Client: The target is a 4'-phosphopantetheinyl transferase family protein from Micrococcaceae, an enzyme type that loads the phosphopantetheine arm onto carrier proteins. The binder is a nanobody, and both chains are numbered sequentially, not by an antibody scheme.
Target sequence: MTIVHWAVAAPPDEAELALLTAAELRRLSRLRMTGDRARFATATVLTKRAVAAELGIEPRSVELDRRCEHCGADHGRPRVPGSGLHLSIAHAGDVAGVAITRAGRIGLDVEPEAGGGVRDVAAQLLGDGERAATPADLLRYWVRKEALVKATGDGIGIGLRDVVVSAPQEPPRLISYLGRHLRARTVDLACRAGYLASVAVLTDHEVLVREEWSTR
Starting nanobody: QVQLQESGGGLVQAGGSLRLSCAASGRIGRINDMGWYRQAPGKERELVATISILGYKNYADSVRGRFTIARDNAKNTVYLQMNSLNPEDTAVYYCNAKVSYDGSDVDDDYWGQGTQVTVSS

The two are predicted to dock like this:
Amino acid sequence: MTIVHWAVAAPPDEAELALLTAAELRRLSRLRMTGDRARFATATVLTKRAVAAELGIEPRSVELDRRCEHCGADHGRPRVPGSGLHLSIAHAGDVAGVAITRAGRIGLDVEPEAGGGVRDVAAQLLGDGERAATPADLLRYWVRKEALVKATGDGIGIGLRDVVVSAPQEPPRLISYLGRHLRARTVDLACRAGYLASVAVLTDHEVLVREEWSTR
Amino acid sequence: QVQLQESGGGLVQAGGSLRLSCAASGRIGRINDMGWYRQAPGKERELVATISILGYKNYADSVRGRFTIARDNAKNTVYLQMNSLNPEDTAVYYCNAKVSYDGSDVDDDYWGQGTQVTVSS
Repeated sequence: MTIVHWAVAAPPDEAELALLTAAELRRLSRLRMTGDRARFATATVLTKRAVAAELGIEPRSVELDRRCEHCGADHGRPRVPGSGLHLSIAHAGDVAGVAITRAGRIGLDVEPEAGGGVRDVAAQLLGDGERAATPADLLRYWVRKEALVKATGDGIGIGLRDVVVSAPQEPPRLISYLGRHLRARTVDLACRAGYLASVAVLTDHEVLVREEWSTR
Repeated sequence: QVQLQESGGGLVQAGGSLRLSCAASGRIGRINDMGWYRQAPGKERELVATISILGYKNYADSVRGRFTIARDNAKNTVYLQMNSLNPEDTAVYYCNAKVSYDGSDVDDDYWGQGTQVTVSS
């Protein structure tokens, strides 16, 4: 089972701040925009509560390890060492989310439909056989490909044109990843009106996804 | 990790134009935002303009309508077209990139060395 938890991003209250480690509070203090602070705090609290429920422990006991696999710096994917859990955190607009599974490495992406900027990146996004009729189609390609790249941990410089996926109107499927065979499953997520979201899991097994909305 | 190199600064008369460029190199990762900040002598570094990976743009009020930010994701390069320059635009201009690695939900800031822009009256 793969579970995607969503919450409305909001400024953290005292109880929520109490769940953050000193390192997380330092990162929060460096975020200059109120929206960024709300998204980070909400996503982190949501993640700690979701992991705590999976492990049967208190949320404040959850430590998220973001050490980069390549250089050791504190800018890598969030993990809970020794738990058997794979996580991916995403946020955009007024939404924060975390995807949790034991099935393999996972990537979550979410983007608001408003804004229209995705048209500016169409040339870098679409591979030769991929077609998009609308900005919403382009954004569907974007979130599907971003979820896959987050799952693998590759950087954007790998060229999203070479992450080939099924058309927006078709069931989500990875066709080719940088010319390689990659065992992955993709699922389109509902999230909420006004957003597109996708999750990808690096596995060759069927992935069943449940979405849950959290209240503060 | 990421190195940022600015170019295009210089001396220009009031009312003139300059185009700044900033290219990212090294272990690039996922560049979420790129942007320009500036610092005049005796003042704090301030935001000029940012552009997200999806092309969403943000400008400081003092430059809106005069400056245009653009981004080429394939080249990992950001540009700032500066028109109708006035002496108050005189500053060192710094390129910034917010970069995440390994599918992270957080990013690190990377800064260039800066390029001087001087607008004479």
How does this starting design sit?

Consultant: Everything here, poses and binding outcomes alike, is computed; no assay stands behind it. In the model, all three CDRs touch the target. In CDR1, the binder's Arg30 forms a salt bridge with the target's Glu146. In CDR2, Ile53 and Leu54 lie against the target's Trp142, and Tyr56 hydrogen-bonds to the backbone of Ala114. CDR3 does the most: Asp102 pairs with the target's Arg77, Asp105 with Arg66 and Asp108 with Arg27, while Val106 sits among Arg27, Phe40, Arg66 and His75.

Client: Start with a double mutant, R30M in CDR1 and V106L in CDR3. Characterise the binding outcome.

Consultant: Predicted binding is about unchanged, so the parent sequence stays. Met30 gives up the salt bridge with the target's Glu146 and rests on Ile156 instead. Leu106 keeps all of Val106's neighbours. Perhaps the new greasy contact offsets the lost charge pair, though the two swaps can't be separated.

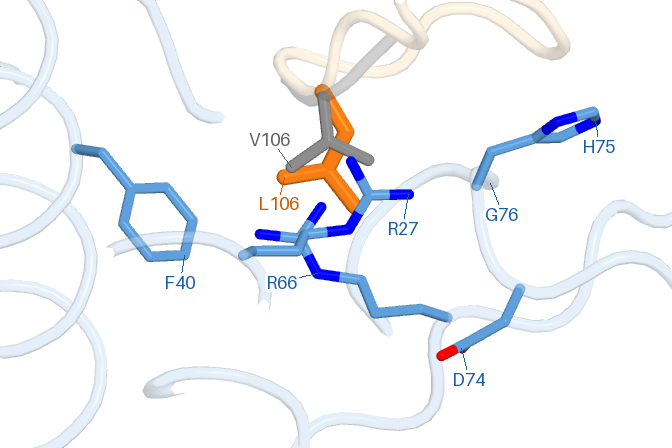
V106L in close-up, old side chain gray, new one orange, and target residues including Arg27, Phe40, Arg66 and His75 blue. Dashes in these pictures mark polar contacts in a single prediction; a bond that most other predictions lack is treated as absent in the text.

Client: Next, D105G and V106R, neighbours in CDR3. Is binding to the target diminished?

Consultant: Yes, the model expects it to be diminished, and neither swap is kept. Gly105 has no side chain to pair with the target's Arg66, leaving only a backbone hydrogen bond to His91. Arg106 gains a salt bridge with Asp74 but lies close to the target's Arg27 and Arg30. Like charges there, plus the lost acid, probably hurt.

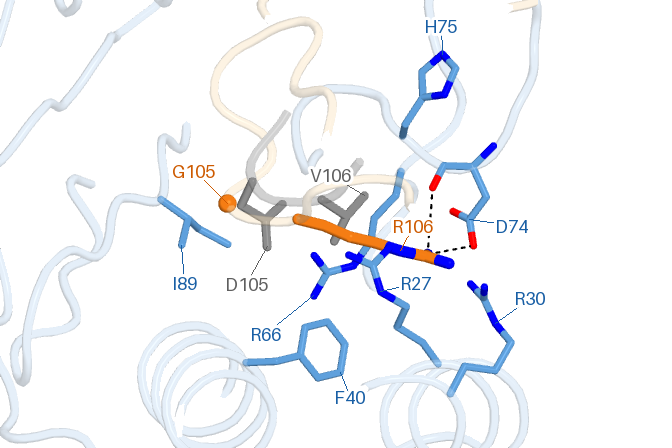
V106R and D105G in close-up, with the target's Arg27, Arg30, Arg66 and Asp74.

Client: Then G29K in CDR1 with G103N in CDR3. Does the binder now bind more or less avidly?

Consultant: Apparently neither; predicted binding looks about the same, and the parent sequence stands. Gly29 only grazes the target, and Lys29 finds no steady partner. Asn103 hydrogen-bonds to the backbone of the target's Val149 and touches Lys150. The pose shifts, however, and Asp102 no longer packs against Arg77, which may cancel the gain.

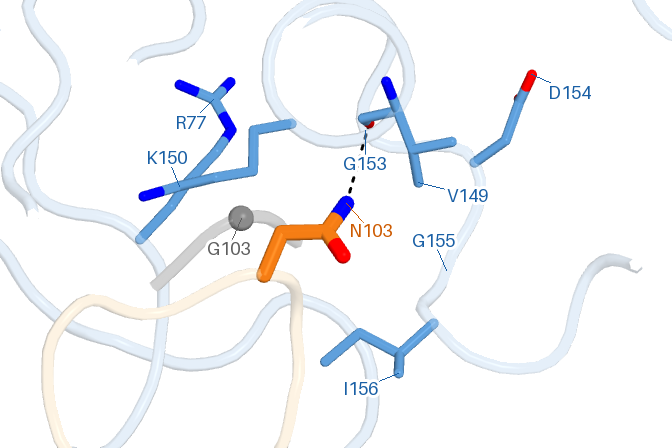
G103N in close-up, with the target's Val149, Lys150 and Gly153.

Client: Classify the effect of Y101Q plus V106Y, both in CDR3, on interface affinity: enhancing, neutral or detrimental?

Consultant: Detrimental, by prediction, so both are dropped. Gln101 still touches the target's His75. Tyr106 keeps Arg27 and Phe40 but loses Arg66 and His75, and as the pose moves, Asp102 loses its salt bridge with Arg77. The larger, ring-bearing side chain may fit this pocket poorly, though Y101Q could share the blame.

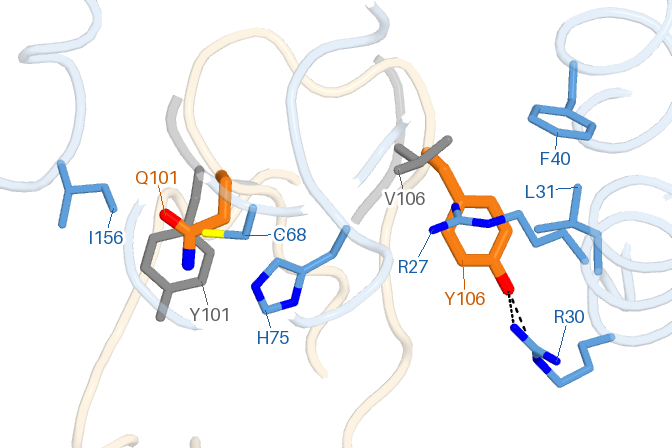
V106Y and Y101Q in close-up, with the target's Arg27, Phe40 and His75.

Client: Now R27Q in CDR1 and S104Y in CDR3. Tighter, looser or same binding?

Consultant: About the same, as predicted; the parent sequence carries on. The binder's Arg27 hydrogen-bonds to the target's His70, and Gln27 makes no steady contact. Ser104 bonds to the backbone of His75 and Gly76; Tyr104 lies on Lys150 instead. The pose also shifts, and the contacts don't show clearly why the losses cost so little.

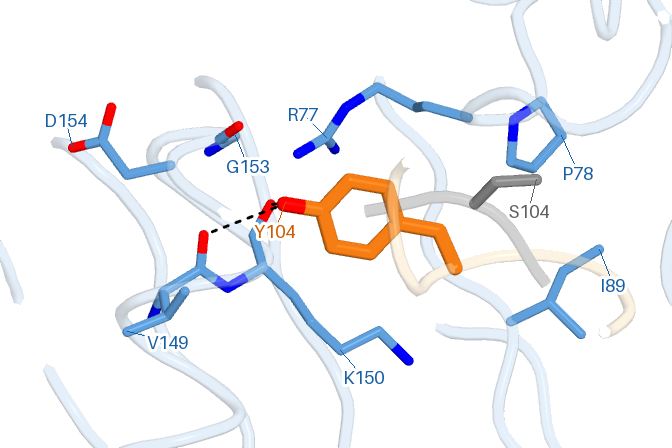
S104Y in close-up, with the target's Lys150 and Gly153 among the residues drawn.

Client: A quadruple mutant: L54D in CDR2, with Y101L, D105I and D108I in CDR3. Is it an improvement over the parent sequence?

Consultant: No, it's a large step backward in the predictions, and none of it is kept. Leu54 rests on the target's Glu111, Val118 and Trp142; Asp54 touches nothing steadily. Ile105 and Ile108 cannot form the salt bridges that Asp105 and Asp108 make with Arg66 and Arg27. Losing grease in one place and charge in another likely adds up, but no single swap can be blamed.

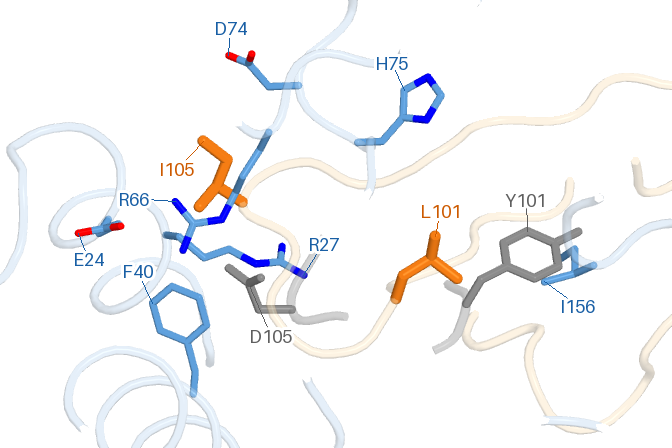
D105I and Y101L in close-up, the old binder laid onto the new pose, with the target's Arg27, Phe40, Arg66 and His75.

Client: V106L again, this time with D107T beside it in CDR3. Characterise the binding outcome.

Consultant: Improved binding, the model predicts, so Leu106 and Thr107 join the parent sequence. Leu106 touches the same target residues as Val106, and position 107 keeps its backbone hydrogen bond to Arg27. Nearby, Asp102 gains a bond to the backbone of Glu69. These contacts don't fully explain the gain, and since V106L made no clear difference alongside R30M, the credit stays shared.

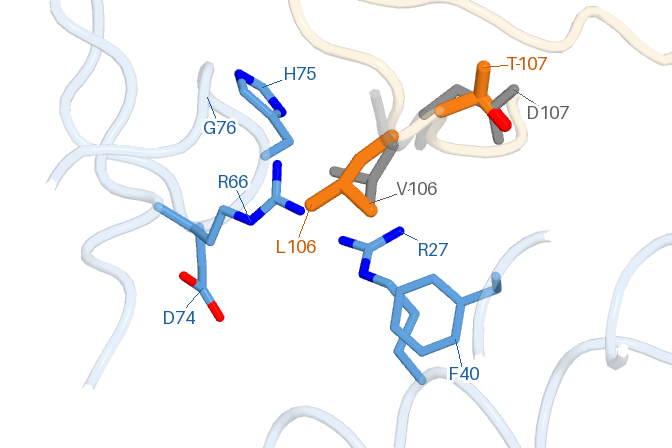
V106L and D107T in close-up, with the target's Arg27, Phe40, Arg66 and His75.

Client: On that new parent, R30K in CDR1 and G103R in CDR3. Is binding diminished?

Consultant: No, it is predicted to be undiminished, but not better either, so the parent sequence stays. Lys30 keeps the salt bridge with the target's Glu146, and Arg103 adds one to the same residue while packing on Val149. Meanwhile Asp102 loses its contacts with Glu69. Two positive charges sharing one acid may bring little extra.

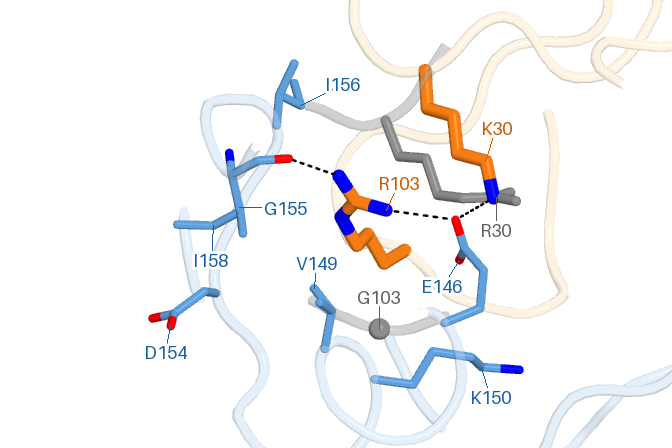
G103R and R30K in close-up, with the target's Glu146, Val149 and Lys150.

Client: I31K in CDR1 with D108R in CDR3: more or less avid?

Consultant: Neither, it seems; the prediction is about level and the parent sequence is unchanged. Ile31 has no steady contact, and Lys31 only brushes the target's Asp109 and Glu146. Arg108 loses the salt bridge with Arg27 and the contacts with His75. That this costs so little suggests Asp108 isn't essential, although Arg30's new contacts may compensate.

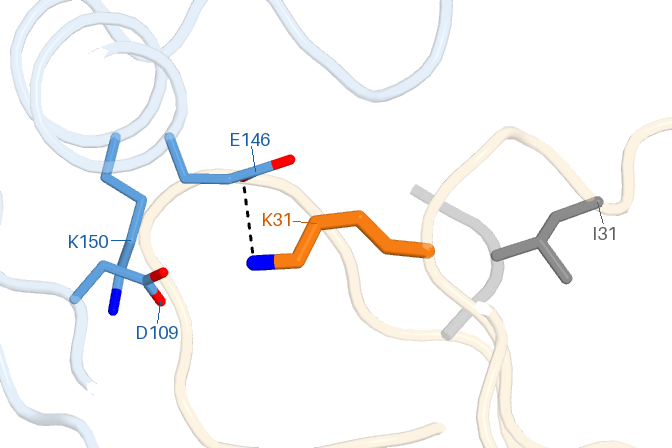
I31K in close-up, with the target's Asp109, Glu146 and Lys150.

Client: Two CDR2 swaps, I53L and Y56R. Enhancing, neutral or detrimental for affinity?

Consultant: Enhancing, by prediction, and both enter the parent sequence. Leu53 stays on the target's Trp142, as Ile53 did. Tyr56 has one hydrogen bond, to the backbone of Ala114; Arg56 keeps it, adds others to the backbone of Pro112 and Gly116, and forms a salt bridge with Glu111. A positive charge facing that acid is the likelier source of the gain, though the swaps weren't tested apart.

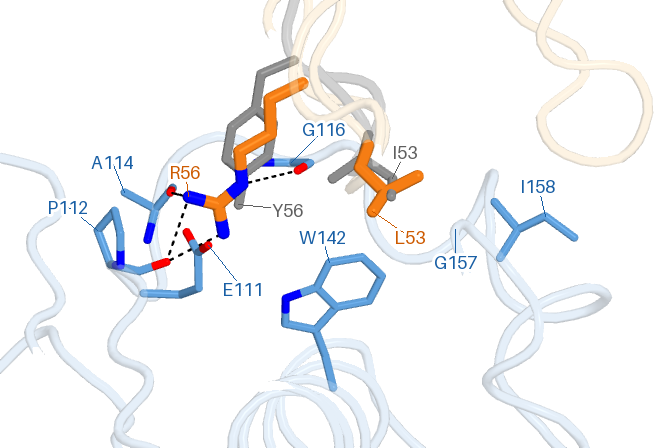
Y56R and I53L in close-up, with the target's Glu111, Pro112, Ala114, Gly116 and Trp142.

Client: G29Y in CDR1 and G103A in CDR3. What's the verdict: tighter, looser or same?

Consultant: Looser, and by a wide margin in the model, so the parent sequence keeps both glycines. Yet Tyr29 gains packing on the target's Gly153, Asp154 and Gly155, and Ala103 packs on Lys150. Elsewhere, Asp102 loses its backbone hydrogen bond to Arg77, and Arg56 its packing on Pro112. Those losses look too modest to explain so large a drop.

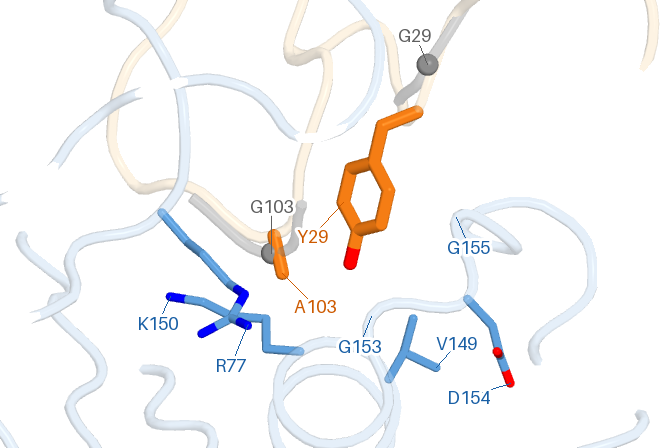
G29Y and G103A in close-up, with the target's Lys150, Gly153, Asp154 and Gly155.

Client: R30K once more, now with L106E in CDR3. Is this mutant an improvement?

Consultant: No, it's predicted to be a step backward, and neither swap is retained. Lys30 still pairs with the target's Glu146. Glu106 gains salt bridges with Arg27 and Arg66 but loses packing on His75, and Asp102 lets go of Arg77. A charged side chain probably suits the surface near Phe40 less well than leucine, even with arginines close by.

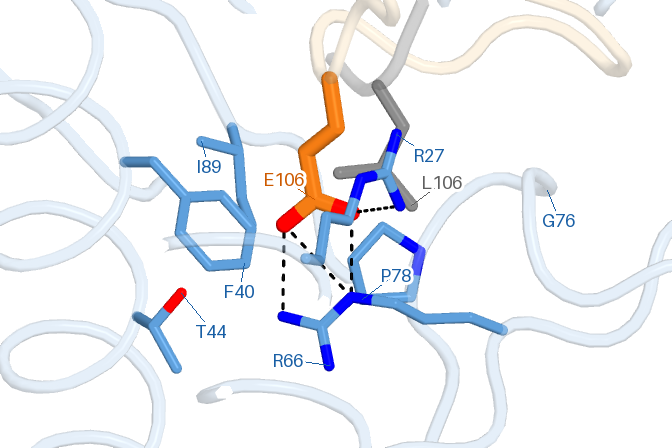
L106E in close-up, with the target's Arg27, Phe40, Arg66 and Pro78.

Client: Back in CDR2, L54E with G55P. Characterise the binding outcome.

Consultant: Severely impaired binding, the model predicts; the parent sequence holds. Glu54 still touches the target's Val118 and Trp142 but now sits near Glu111, acid against acid. Pro55 packs on Gly117, while Arg56 loses its salt bridge with Glu111. The added negative charge is a plausible cause, with G55P not ruled out.

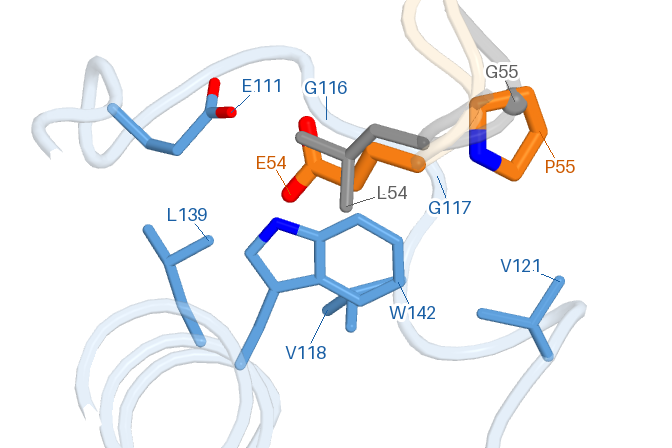
L54E and G55P in close-up, with the target's Glu111, Gly117, Val118 and Trp142.

Client: A four-way mutant: G29Y in CDR1, L53I and G55Y in CDR2, D102P in CDR3. Is binding diminished?

Consultant: No; it is predicted to be enhanced, and all four swaps are carried forward. Tyr29 packs on the target's Gly155, and Ile53 stays on Trp142. Tyr55 reaches Asp120 and Val121 and hydrogen-bonds to Gln124, where Gly55 barely made contact. Pro102 gives up the charge pairs with Arg77 and Arg79 and packs on His70, Gly153 and Gly155. New contact area may outweigh the lost charges, but the swaps can't be ranked.

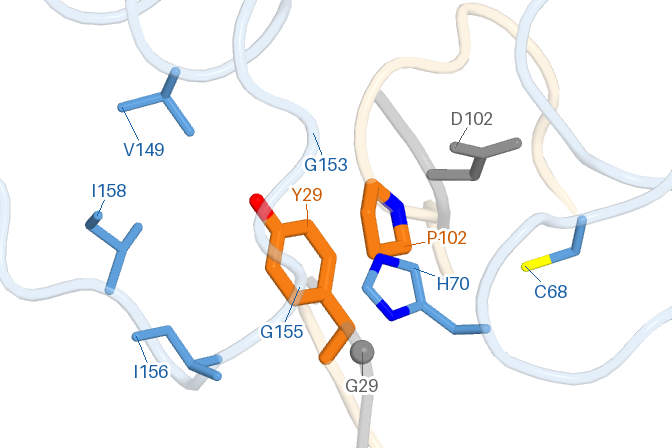
D102P and G29Y in close-up, with the target's His70, Gly153 and Gly155.

Client: From there, Y55E in CDR2 and G103I in CDR3. More or less avid?

Consultant: Far less avid, it seems from the predictions, so Tyr55 and Gly103 remain. Glu55 loses the hydrogen bond to the target's Gln124 and sits close to Asp120, where like charges should repel. Ile103 gains packing on Gly76, Arg77, Lys150 and Gly153, but that evidently doesn't rescue the pair.

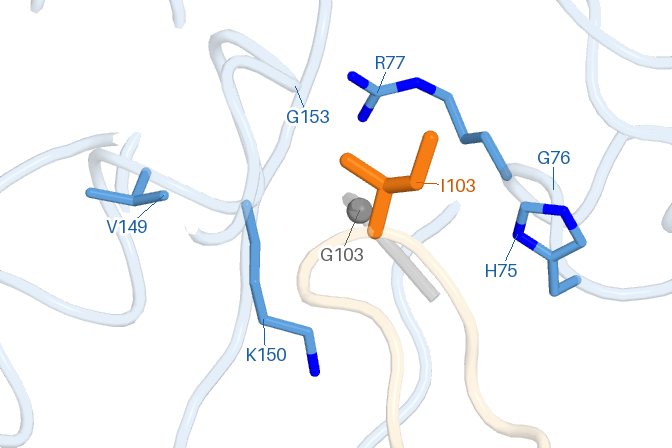
G103I in close-up, with the target's Gly76, Arg77, Lys150 and Gly153.

Client: R56K in CDR2, with P102E, D105N and D109Y in CDR3. How does that classify for affinity?

Consultant: Strongly detrimental, by prediction; none of it is kept. Lys56 drops the salt bridge with the target's Glu111 and the backbone hydrogen bonds, barely touching Gly115. Glu102 sits near Glu69, and uncharged Asn105 loses the salt bridge with Arg66. Tyr109 only grazes Leu31. Weakened charge pairing is the likely theme, with the share of each swap unknown.

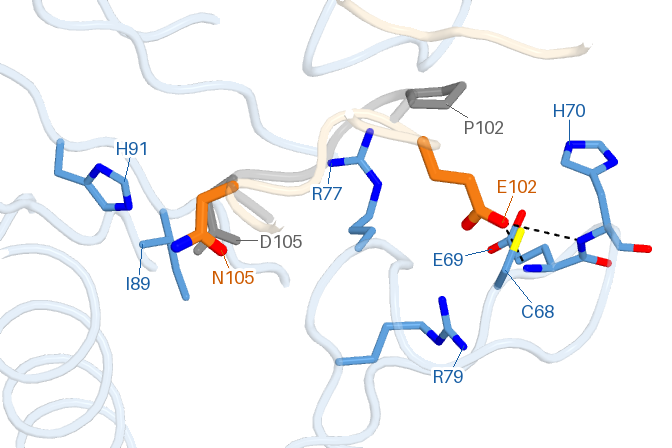
P102E and D105N in close-up, with the target's Glu69, His70, Arg77, Ile89 and His91.

Client: And D108N with D109S, both in CDR3: tighter, looser or same?

Consultant: About the same, the model says, so the parent sequence is left alone. Asn108 swaps the salt bridge with the target's Arg27 for a hydrogen bond, and Ser109 loses only a faint touch. One polar contact standing in for another may be enough here.

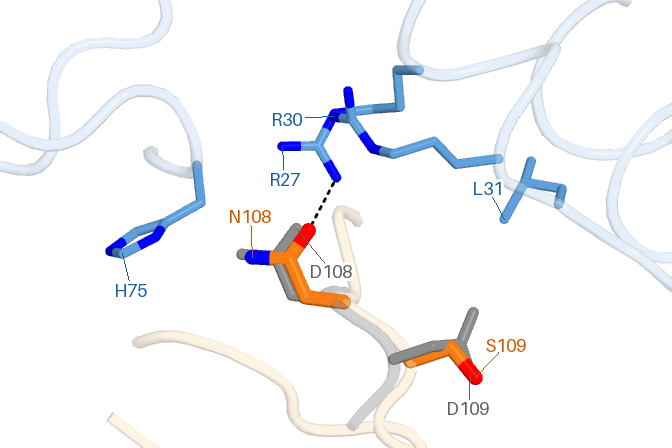
D108N and D109S in close-up, with the target's Arg27, Arg30, Leu31 and His75.

Client: Which design leads at the end, and how does it differ from the start?

Consultant: The four-way mutant with Tyr29, Tyr55 and Pro102 remains the best. It carries G29Y, G55Y, Y56R, D102P, V106L and D107T relative to the start, with position 53 back to isoleucine. Its predicted binding is far better than the starting design's, and its modelled interface is confident.
Final nanobody: QVQLQESGGGLVQAGGSLRLSCAASGRIYRINDMGWYRQAPGKERELVATISILYRKNYADSVRGRFTIARDNAKNTVYLQMNSLNPEDTAVYYCNAKVSYPGSDLTDDYWGQGTQVTVSS

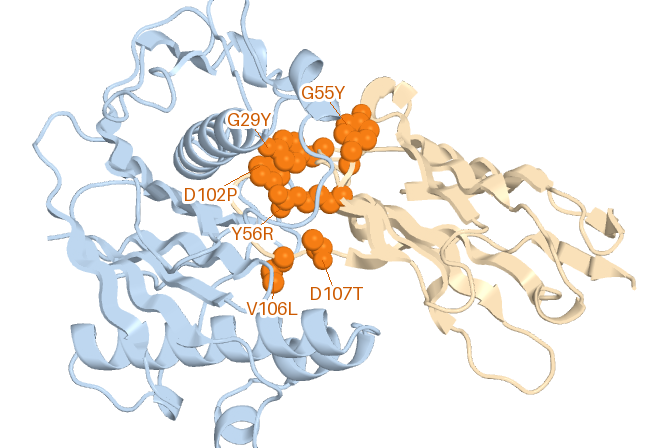
The whole final complex, target pale blue and binder pale orange, with the side chains that differ from the start shown as orange spheres.

Client: So what does this target want from a binder?

Consultant: The predictions favor a greasy CDR2 tip flanked by well-placed polar groups. Position 53 takes isoleucine or leucine against the target's Trp142. Leu54 should stay hydrophobic, as both acidic replacements came in sets that fell far behind. Tyr55 suits the patch around Asp120, Val121 and Gln124, where an acid looks risky. Arg56 answers Glu111, and lysine there lost the contacts, though in a crowded mutant.

In CDR3, position 106 favors a compact hydrophobic side chain, valine or leucine; arginine, tyrosine and glutamate all came with weaker predictions. Asp105 is worth keeping opposite Arg66, since every set that removed it did worse, always with other swaps present. Proline at 102 belongs to the best design, but its own share is untested.

Other positions look forgiving. At 30, methionine or lysine can stand in for arginine without clear loss, and at 108 asparagine or arginine can replace aspartate. Position 103 is less clear: asparagine and arginine were tolerated, while alanine and isoleucine appeared in mutants that fell sharply, so glycine is the cautious choice. Above all, avoid placing acids beside the target's Glu111 and Asp120, or trading away the Arg66 and Glu111 charge pairs for grease or a looser fit.